# Mutations in a helical minibinder against LolB

The surface covered by this minibinder lay on the outer-membrane lipoprotein LolB from Moraxellaceae. It comprised β-strands rich in small residues, a loop with exposed leucine and isoleucine side chains, and the end of a helix. Every statement about binding here was inferred from computed structures, with no measurement behind either the structures or the outcomes.

Target sequence: MINLRISSLLLCLSLTGLVGCQTIKTAPSIPANSNVPSAEQFKITGKIGVRTPKQNGSAFYGWTQVGDQFAIDLTGALGIGQTSIRGQAGDVTLTSSKTGTIKAETPEELLFKATGWQAPITHLISWVNGQAVTSSAKVEKDAQGRNESIQEGGWSATLHYENESAKYPNKLNLIDDAQENRVTLTIQSRE

Starting binder sequence: QHLTEPEFKRAFEQFEDEMLALGEEAGRKGTLTEEQLRERFDQNFERFVREKADTEEKRQSANLIFNILRILVIQAYRRAAQ

Folding the sequences together gives this model.
């Protein structure tokens, strides 16, 4: 019994060592701004997966949003390819674990330059809180009255909730209108 | 080739350093055009993945930073060419 638990713990530590070294446990810090409404900020961590006709990829992320300011950390499994994306609309900078910077005007543009991934980051800001961005969004609700499906901005999002009492989604599945790009965003922690 | 995860991470970090050095040297010496450097990088990256990344997780981890590393290598080239 004890040896099996120790062996299982060692296997879990090995797997945690593999995953834990590559996971992002704390969302990146942004300087405090007391005038930003709470509805316009969040701190989340988890995993993003992307599937396109040309490539598939995944990364662990930490994402902090404070108004228009944001910070996103990405890392691959096994802890390689650490990348920091920082900024606000019109002034976005990527820094890797090596020296050098990549600039863009939007986080979508920078993500595409860096990974070839297309993801609706601007819409995700609202969707991770279970909310549509525009009043014209096509929305479907679950039995608890929470948004389960949101279609707007050229994308469709399916929102999953851990249980009937969860206020916020813990997983989003996105597909663009052309059904060529798919994004899975798993939220493993929320501050 | 099967590497443990720490060995793969170390091999990848060494590969990153080698590619950045390739870009910097090519820019300083003028031995490659920018397009030739991109082609050389793409060939070296494909070879690294083929030879070292024997699991889907290793391949996905490496591919995550392909475009980023490629851009940084070109930046090192351009800085060294000034």
């Amino acid at each position: 019994m004890i040896n099996l638990r120790i062996s299982s713990l060692l296997l879990c530590l090995s797997l945690t060592g593999l995953v834990g070294c590559q996971t992002i446990k704390t969302a990146p810090s942004i300087p405090a701004n007391s005038n930003v409404p709470s509805a316009e900020q969040f701190k989340i961590t988890g995993k993003i997966g992307v599937r396109t006709p040309k490539q598939n990829g995944s990364a662990f992320y930490g994402w902090t949003q404070v108004g228009d300011q944001f910070a996103i950390d990405l890392t691959g499994a096994l802890g390689i390819g650490q990348t920091s994306i920082r900024g606000q609309a019109g002034d976005v900078t990527l820094t890797s674990s090596k020296t050098g910077t990549i600039k863009a005007e939007t986080p979508e543009e920078l993500l595409f330059k860096a990974t070839g991934w297309q993801a609706p980051i601007t819409h995700l800001i609202s969707w991770v809180n279970g909310q549509a961005v525009t009043s014209s969004a096509k929305v479907e609700k679950d039995a608890q009255g929470r948004n389960e499906s949101i279609q707007e901005g050229g994308w469709s999002a399916t929102l999953h909730y851990e249980n009937e009492s969860a206020k916020y989604p813990n997983k989003l599945n996105l597909i663009d209108d052309a059904q060529e790009n798919r994004v899975t965003l798993t939220i493993q922690s929320r501050e | 080739q099967h590497l443990t995860e720490p060995e793969f991470k170390r091999a990848f970090e060494q590969f990153e350093d080698e590619m950045l050095a390739l870009g910097e040297e090519a820019g300083r010496k003028g031995t490659l055009t920018e397009e030739q450097l991109r082609e050389r990088f793409d060939q070296n990256f494909e070879r690294f993945v083929r030879e070292k990344a024997d699991t889907e997780e290793k391949r996905q981890s490496a591919n995550l930073i392909f475009n980023i590393l490629r851009i940084l290598v070109i930046q090192a080239y351009r800085r060294a060419a000034q």

The 82-residue binder began with its first helix against Leu78, Ile80 and Lys98 of the target. Its third helix ran from the target's Leu78 loop across the strands toward Ala114 and Thr101. All mutations were in the binder, and each candidate was built on and compared with the baseline, the best design up to that point.

## F12M and E16D

The pair F12M and E16D was a predicted loss. In the baseline's first helix, Phe12 rested on target Ile80 and Glu16 formed a salt bridge with target Lys98. Methionine removed the aromatic ring, while aspartate kept the charge but shortened its reach. The candidate could not be placed reliably on LolB, leaving the cause unresolved.

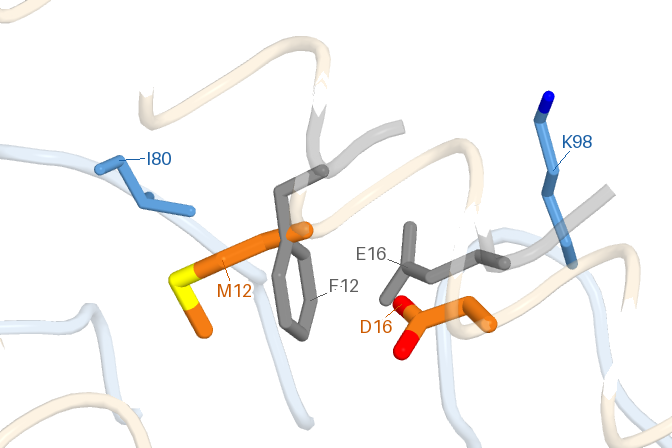
F12M and E16D beside target Ile80 and Lys98, with old side chains in gray, new ones in orange and target residues in blue. Only one of the repeated predictions is pictured each time, with dashes for its possible hydrogen bonds; only those that persist from model to model count as bonds in the text.

## E5V and S61F

The calculation disfavored E5V with S61F. Binder Glu5 had lain against target Leu78, and Ser61, in the third helix, against target Ile80. No dependable binding arrangement emerged. A phenyl ring may have been too bulky so close to the loop, although its effect could not be separated from that of the valine.

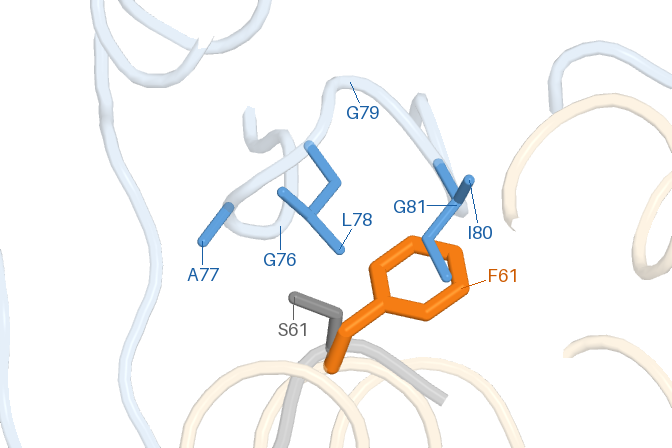
S61F laid onto the earlier design's pose, beside the target loop from Gly76 to Gly81.

## E5W and I65N

Combining E5W and I65N was expected to hurt. The original binder residues met target Leu78 and Gly81, respectively, but the new complex was too uncertain to interpret. Placing a polar amide where isoleucine had covered the loop could have been costly, as could fitting in a large tryptophan.

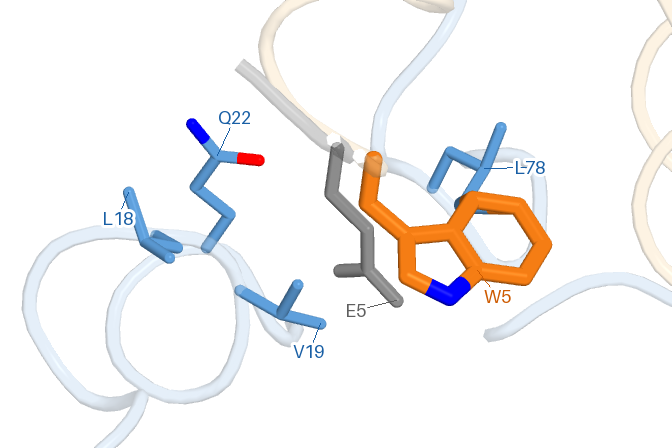
E5W with target Leu18, Val19, Gln22 and Leu78.

## K58M and I68L

K58M with I68L left the prediction essentially unchanged. In the third helix, Met58 only grazed target Leu78, which the lysine had leaned on. Binder Leu68 kept the isoleucine's contacts with target Leu94 and Ala114, reached Thr83 and formed a backbone hydrogen bond with Ala114. The altered contacts brought no net advantage, and neither mutation was kept.

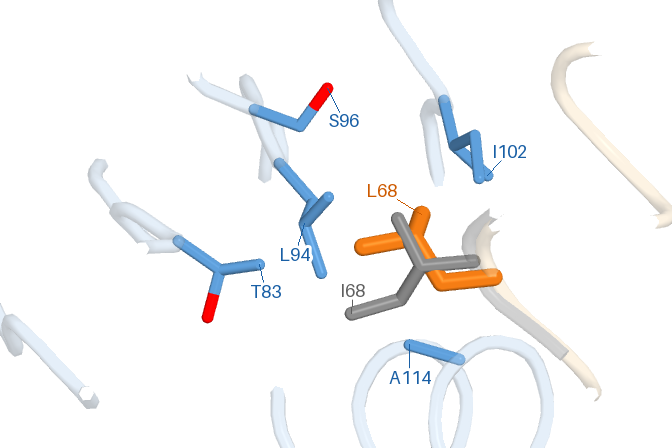
I68L among target Thr83, Leu94, Ser96, Ile102 and Ala114.

## F12M and I68V

The calculation was indifferent to F12M with I68V. Binder Met12 still covered target Ile80, and Val68 still reached target Leu94 and Ala114, suggesting that both sites accepted other hydrophobic side chains. This tolerance of Met12 also pointed to E16D, or the pairing, as the problem in the first candidate. The baseline stayed in place.

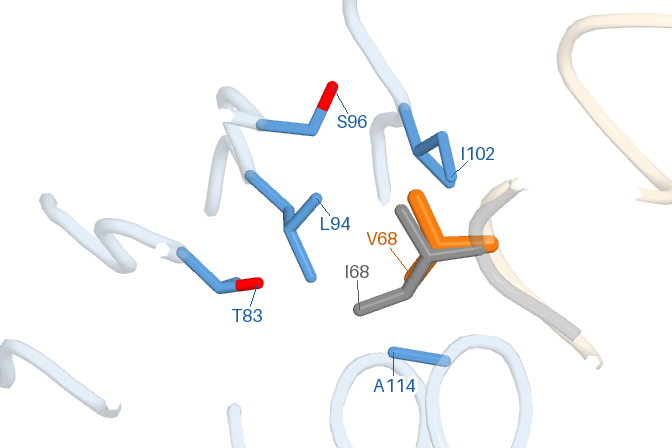
I68V beside target Thr83, Leu94, Ser96, Ile102 and Ala114.

## F8V and N67M

F8V and N67M together gave neither a predicted gain nor a loss, and were not retained. Shrinking binder Phe8 removed its contacts with target Leu78 and Ile80, while position 67 traded target Ala114 for Gln55 and Thr115. The binder shifted, and its Asn63 gained a hydrogen bond to the backbone of target Asn56. The salt bridge to target Lys98 disappeared, so it seemed dispensable in this arrangement.

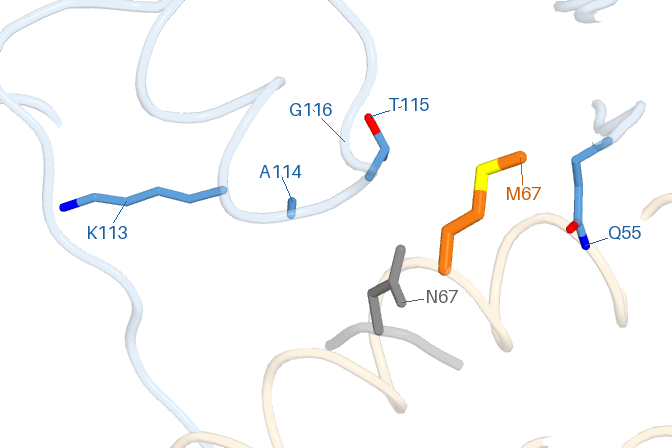
N67M near target Gln55 and the stretch from Lys113 to Gly116.

## E57K and L72F

The predicted effect of E57K with L72F was neutral. Despite the charge reversal, binder position 57 remained against target Ala77 and Leu78. Farther along the third helix, Phe72 spread over target Ser96, Gly100, Thr101 and Ile102, where leucine had met only Gly100. The broader coverage was not enough to displace the baseline.

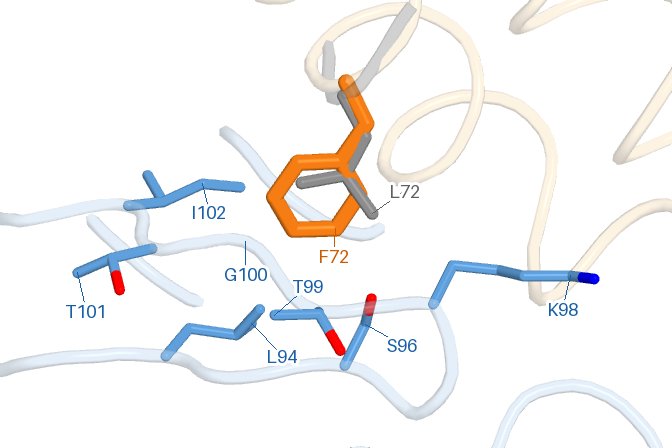
L72F with target Leu94, Ser96 and the stretch from Lys98 to Ile102.

## E5W, K9N and N67H

A predicted loss followed from E5W, K9N and N67H. The replaced binder residues had touched target Leu78, Ile80 and Ala114, respectively, and the candidate had no trustworthy placement. Both candidates carrying Trp5 had now fared poorly, but it was never tried alone. Asparagine also lacked the long aliphatic stem that Lys9 could lay against the target loop.

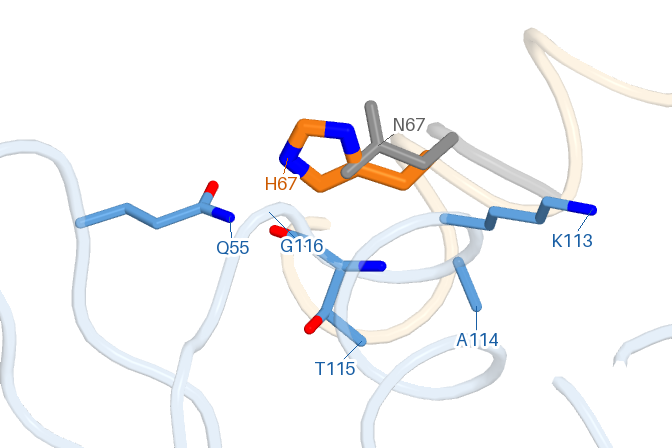
N67H beside target Gln55, Lys113, Ala114, Thr115 and Gly116.

## E5N and L64S

E5N with L64S was disfavored by the calculation. Binder Leu64 had occupied the middle of the interface, against target Ala59, Thr75 and Trp117, while Glu5 met target Leu78. A small polar serine plausibly left the central patch unfilled, though the second mutation and the absence of a credible complex made this only an inference.

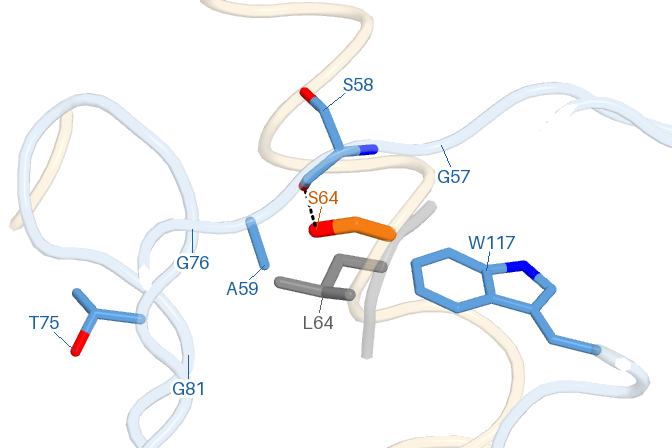
L64S among target residues including Ala59, Thr75 and Trp117.

## E5A, F45H and I65F

E5A, F45H and I65F produced a large predicted gain. Where binder Ile65 had met only target Gly81, phenylalanine also covered Leu74, Thr75, Gly76 and Ile80. Binder Ala5 stayed on target Leu78, and position 45, in the second helix, made no lasting target contact before or after. Binder Gln60 gained a backbone hydrogen bond with target Ser58, while the salt bridge to target Lys98 was lost.

Glycines leave the backbone accessible to a flat ring, making Phe65 the likeliest contributor, although no variant isolated it. All three mutations entered the baseline.

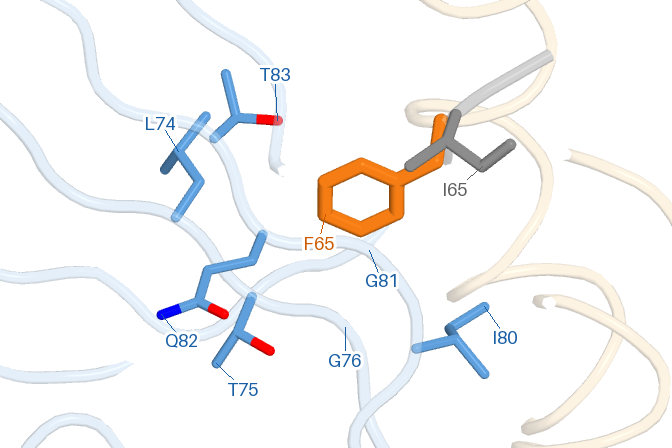
I65F against target Leu74 to Gly76 and Ile80 to Thr83.

## F8V, I68T and L72P

The combination of F8V, I68T and L72P was expected to hurt. Binder Val8 kept target Ile80 but lost Leu78, and Thr68 gave up target Leu94 for only glancing contacts. Pro72 met target Thr99 in place of Gly100, Thr101 and Ile102, and binder Gln75 lost its hydrogen bond to target Thr101. Reduced hydrophobic packing and proline's tendency to distort helices could both have contributed.

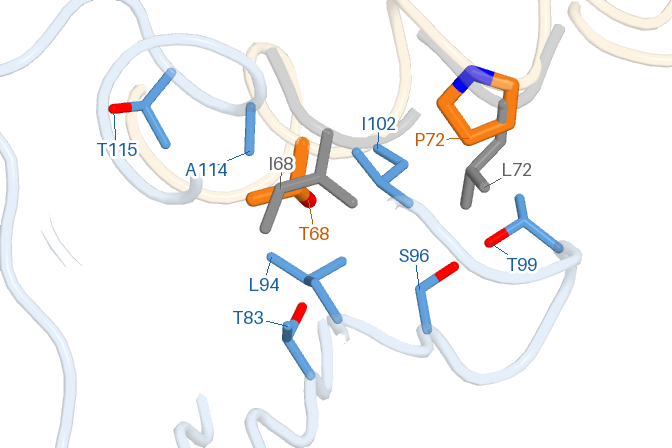
L72P and I68T with target residues including Thr83, Leu94, Thr99, Ile102 and Ala114.

## E16F, S61T and N67V

E16F, S61T and N67V made no appreciable difference to the prediction. Binder position 16 moved from target Lys98 to Thr99. Thr61 formed a hydrogen bond to the backbone of target Ala77, and Val67 settled on target Thr115, which asparagine had only brushed. Losses elsewhere, including the contact between binder Lys58 and target Leu78, may have offset these additions. None was carried forward.

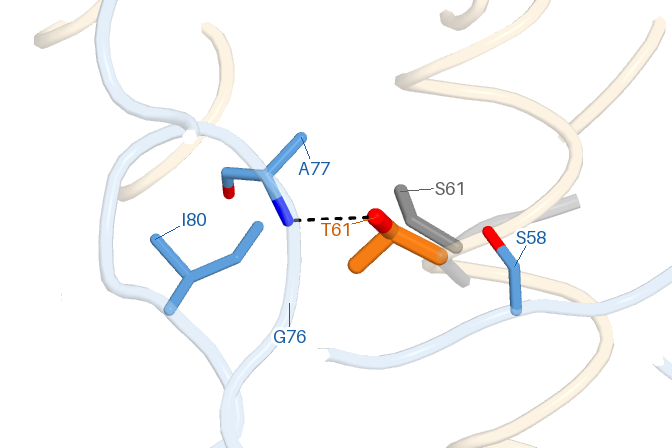
S61T beside target Ser58, Gly76, Ala77 and Ile80.

## E16Q, E57I and I71Q

The calculation strongly disfavored E16Q, E57I and I71Q. In the baseline, Glu16 touched target Lys98, Glu57 touched target Ala77, and Ile71 lay on target Ile102 and Ala114. The mutations removed two negative charges and put an amide at a nonpolar patch. With no reliable model of the complex, the contacts could not show which mattered.

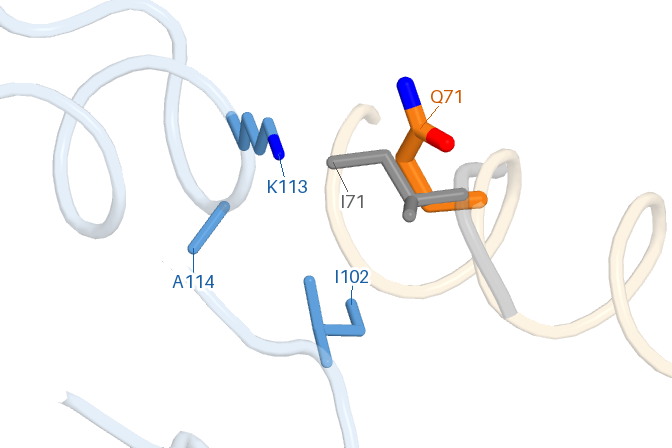
I71Q near target Ile102, Lys113 and Ala114.

## Q60L and Q75Y

Q60L with Q75Y was expected to help. Binder Leu60 preserved the backbone hydrogen bond with target Ser58 and extended its packing from Asn56 to Gly57 and Ser58, suggesting a good fit along that strand. Tyr75 exchanged glutamine's hydrogen bond to target Thr101 for contact with Ile102. Binder Glu57 also gained a salt bridge with target Lys47, and Ser61 a hydrogen bond to the backbone of target Ala77. Both mutations joined the baseline, with their separate contributions unknown.

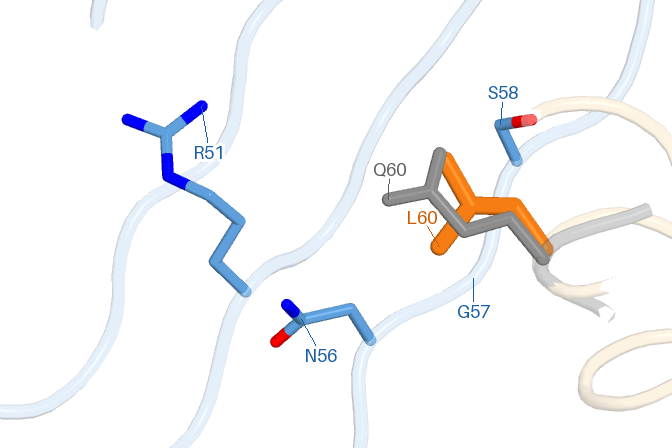
Q60L alongside target Arg51, Asn56, Gly57 and Ser58.

## F12K, E16Q and L20F

The first-helix mutations F12K, E16Q and L20F brought a large predicted loss. Binder Phe12 had covered target Ile80 and Gly81, while Glu16 and, faintly, Leu20 had met target Lys98. The candidate found no convincing position on LolB. A charge against the hydrophobic loop was a plausible cause, but E16Q had also appeared in an earlier steep loss, and Phe20 added bulk.

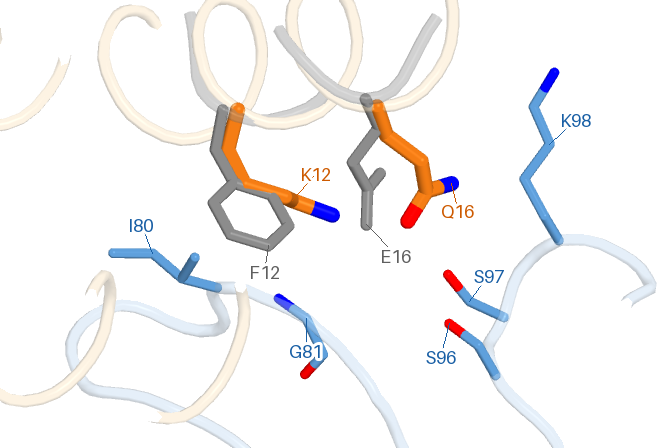
F12K and E16Q with target Ile80, Gly81, Ser96, Ser97 and Lys98.

## I71A and Y75Q

I71A with the reversion Y75Q was favored by the calculation. Binder Ile71 had touched target Ile102, Lys113 and Ala114, whereas alanine kept only Ala114. Gln75 gave up tyrosine's contact with target Ile102 and restored the hydrogen bond to the Thr101 backbone. A smaller residue one helical turn away may have eased that interaction, though the contacts did not establish this. The pair was carried forward.

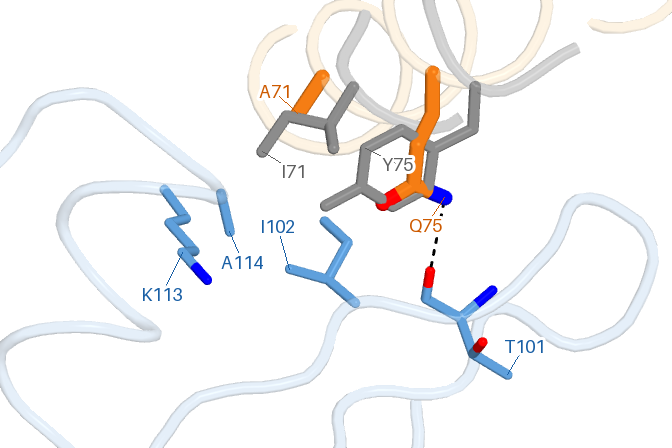
I71A and Y75Q beside target Thr101, Ile102, Lys113 and Ala114.

## F12Q and Q75F

F12Q and Q75F were expected to hurt substantially. Binder Gln12 still reached target Ile80 but no longer Gly81, and binder Lys9 came away from Ile80. Phe75 could not donate the side-chain hydrogen bond to target Thr101 and found no stable contact instead. The swap appeared to mismatch both sites, putting an amide on a nonpolar loop and a ring where a polar bond had been.

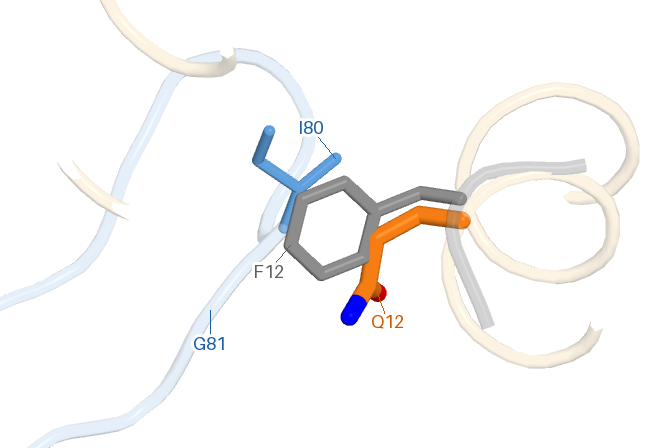
F12Q next to target Ile80 and Gly81.

## E16L and Q75S

E16L with Q75S was a large predicted loss. Binder Leu16, like the glutamate before it, only skimmed the target near Thr99. Ser75 lost the bond to target Thr101, presumably because it was too short. The salt bridge from binder Glu57 to target Lys47 also vanished, as did the packing of Leu60 on target Ser58. The contacts pointed more toward Q75S, without excluding a role for E16L.

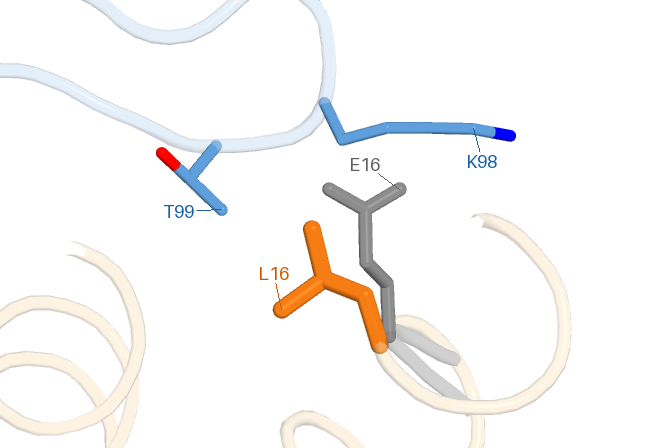
E16L near target Lys98 and Thr99.

## The design with E5A, F45H, Q60L, I65F and I71A

The best design was the candidate made by I71A and Y75Q. It differed from the start at five positions and represented a large predicted gain over it, with a confidently modelled interface.

Final binder sequence: QHLTAPEFKRAFEQFEDEMLALGEEAGRKGTLTEEQLRERFDQNHERFVREKADTEEKRLSANLFFNILRALVIQAYRRAAQ

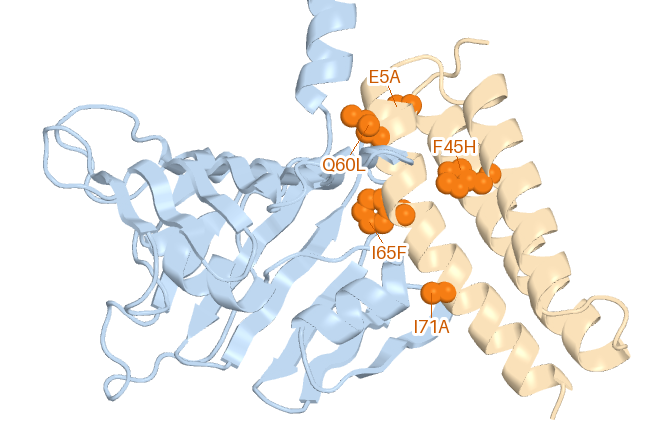
The whole final complex, with the target in pale blue, the binder in pale orange and side chains that differ from the start as orange spheres.

## What the predictions favored against LolB

The predictions favored a third helix that laid hydrophobic side chains over the target's small residues and accessible backbone. Binder Leu60 followed target Asn56 to Ser58, Leu64 met target Ala59 and Trp117, and the Phe65 ring covered the surface around target Gly76 and Gly81. Binder position 68 accepted several aliphatic residues against target Leu94, and position 72 accepted leucine or phenylalanine. On the first helix, position 12 suited phenylalanine or methionine against target Ile80.

Around this core, the preferred binder had a small hydroxyl-bearing residue at 61, Glu57 paired with target Lys47, and Ala71 together with a Gln75 long enough to reach the backbone of target Thr101.

The features to avoid were less certain, because each came with other mutations. The calculation disfavored candidates with polar or charged replacements at binder positions 12, 64, 65, 68 or 71, a bulky ring at 5 or 61, proline at 72, or a residue at 75 that no longer engaged the target.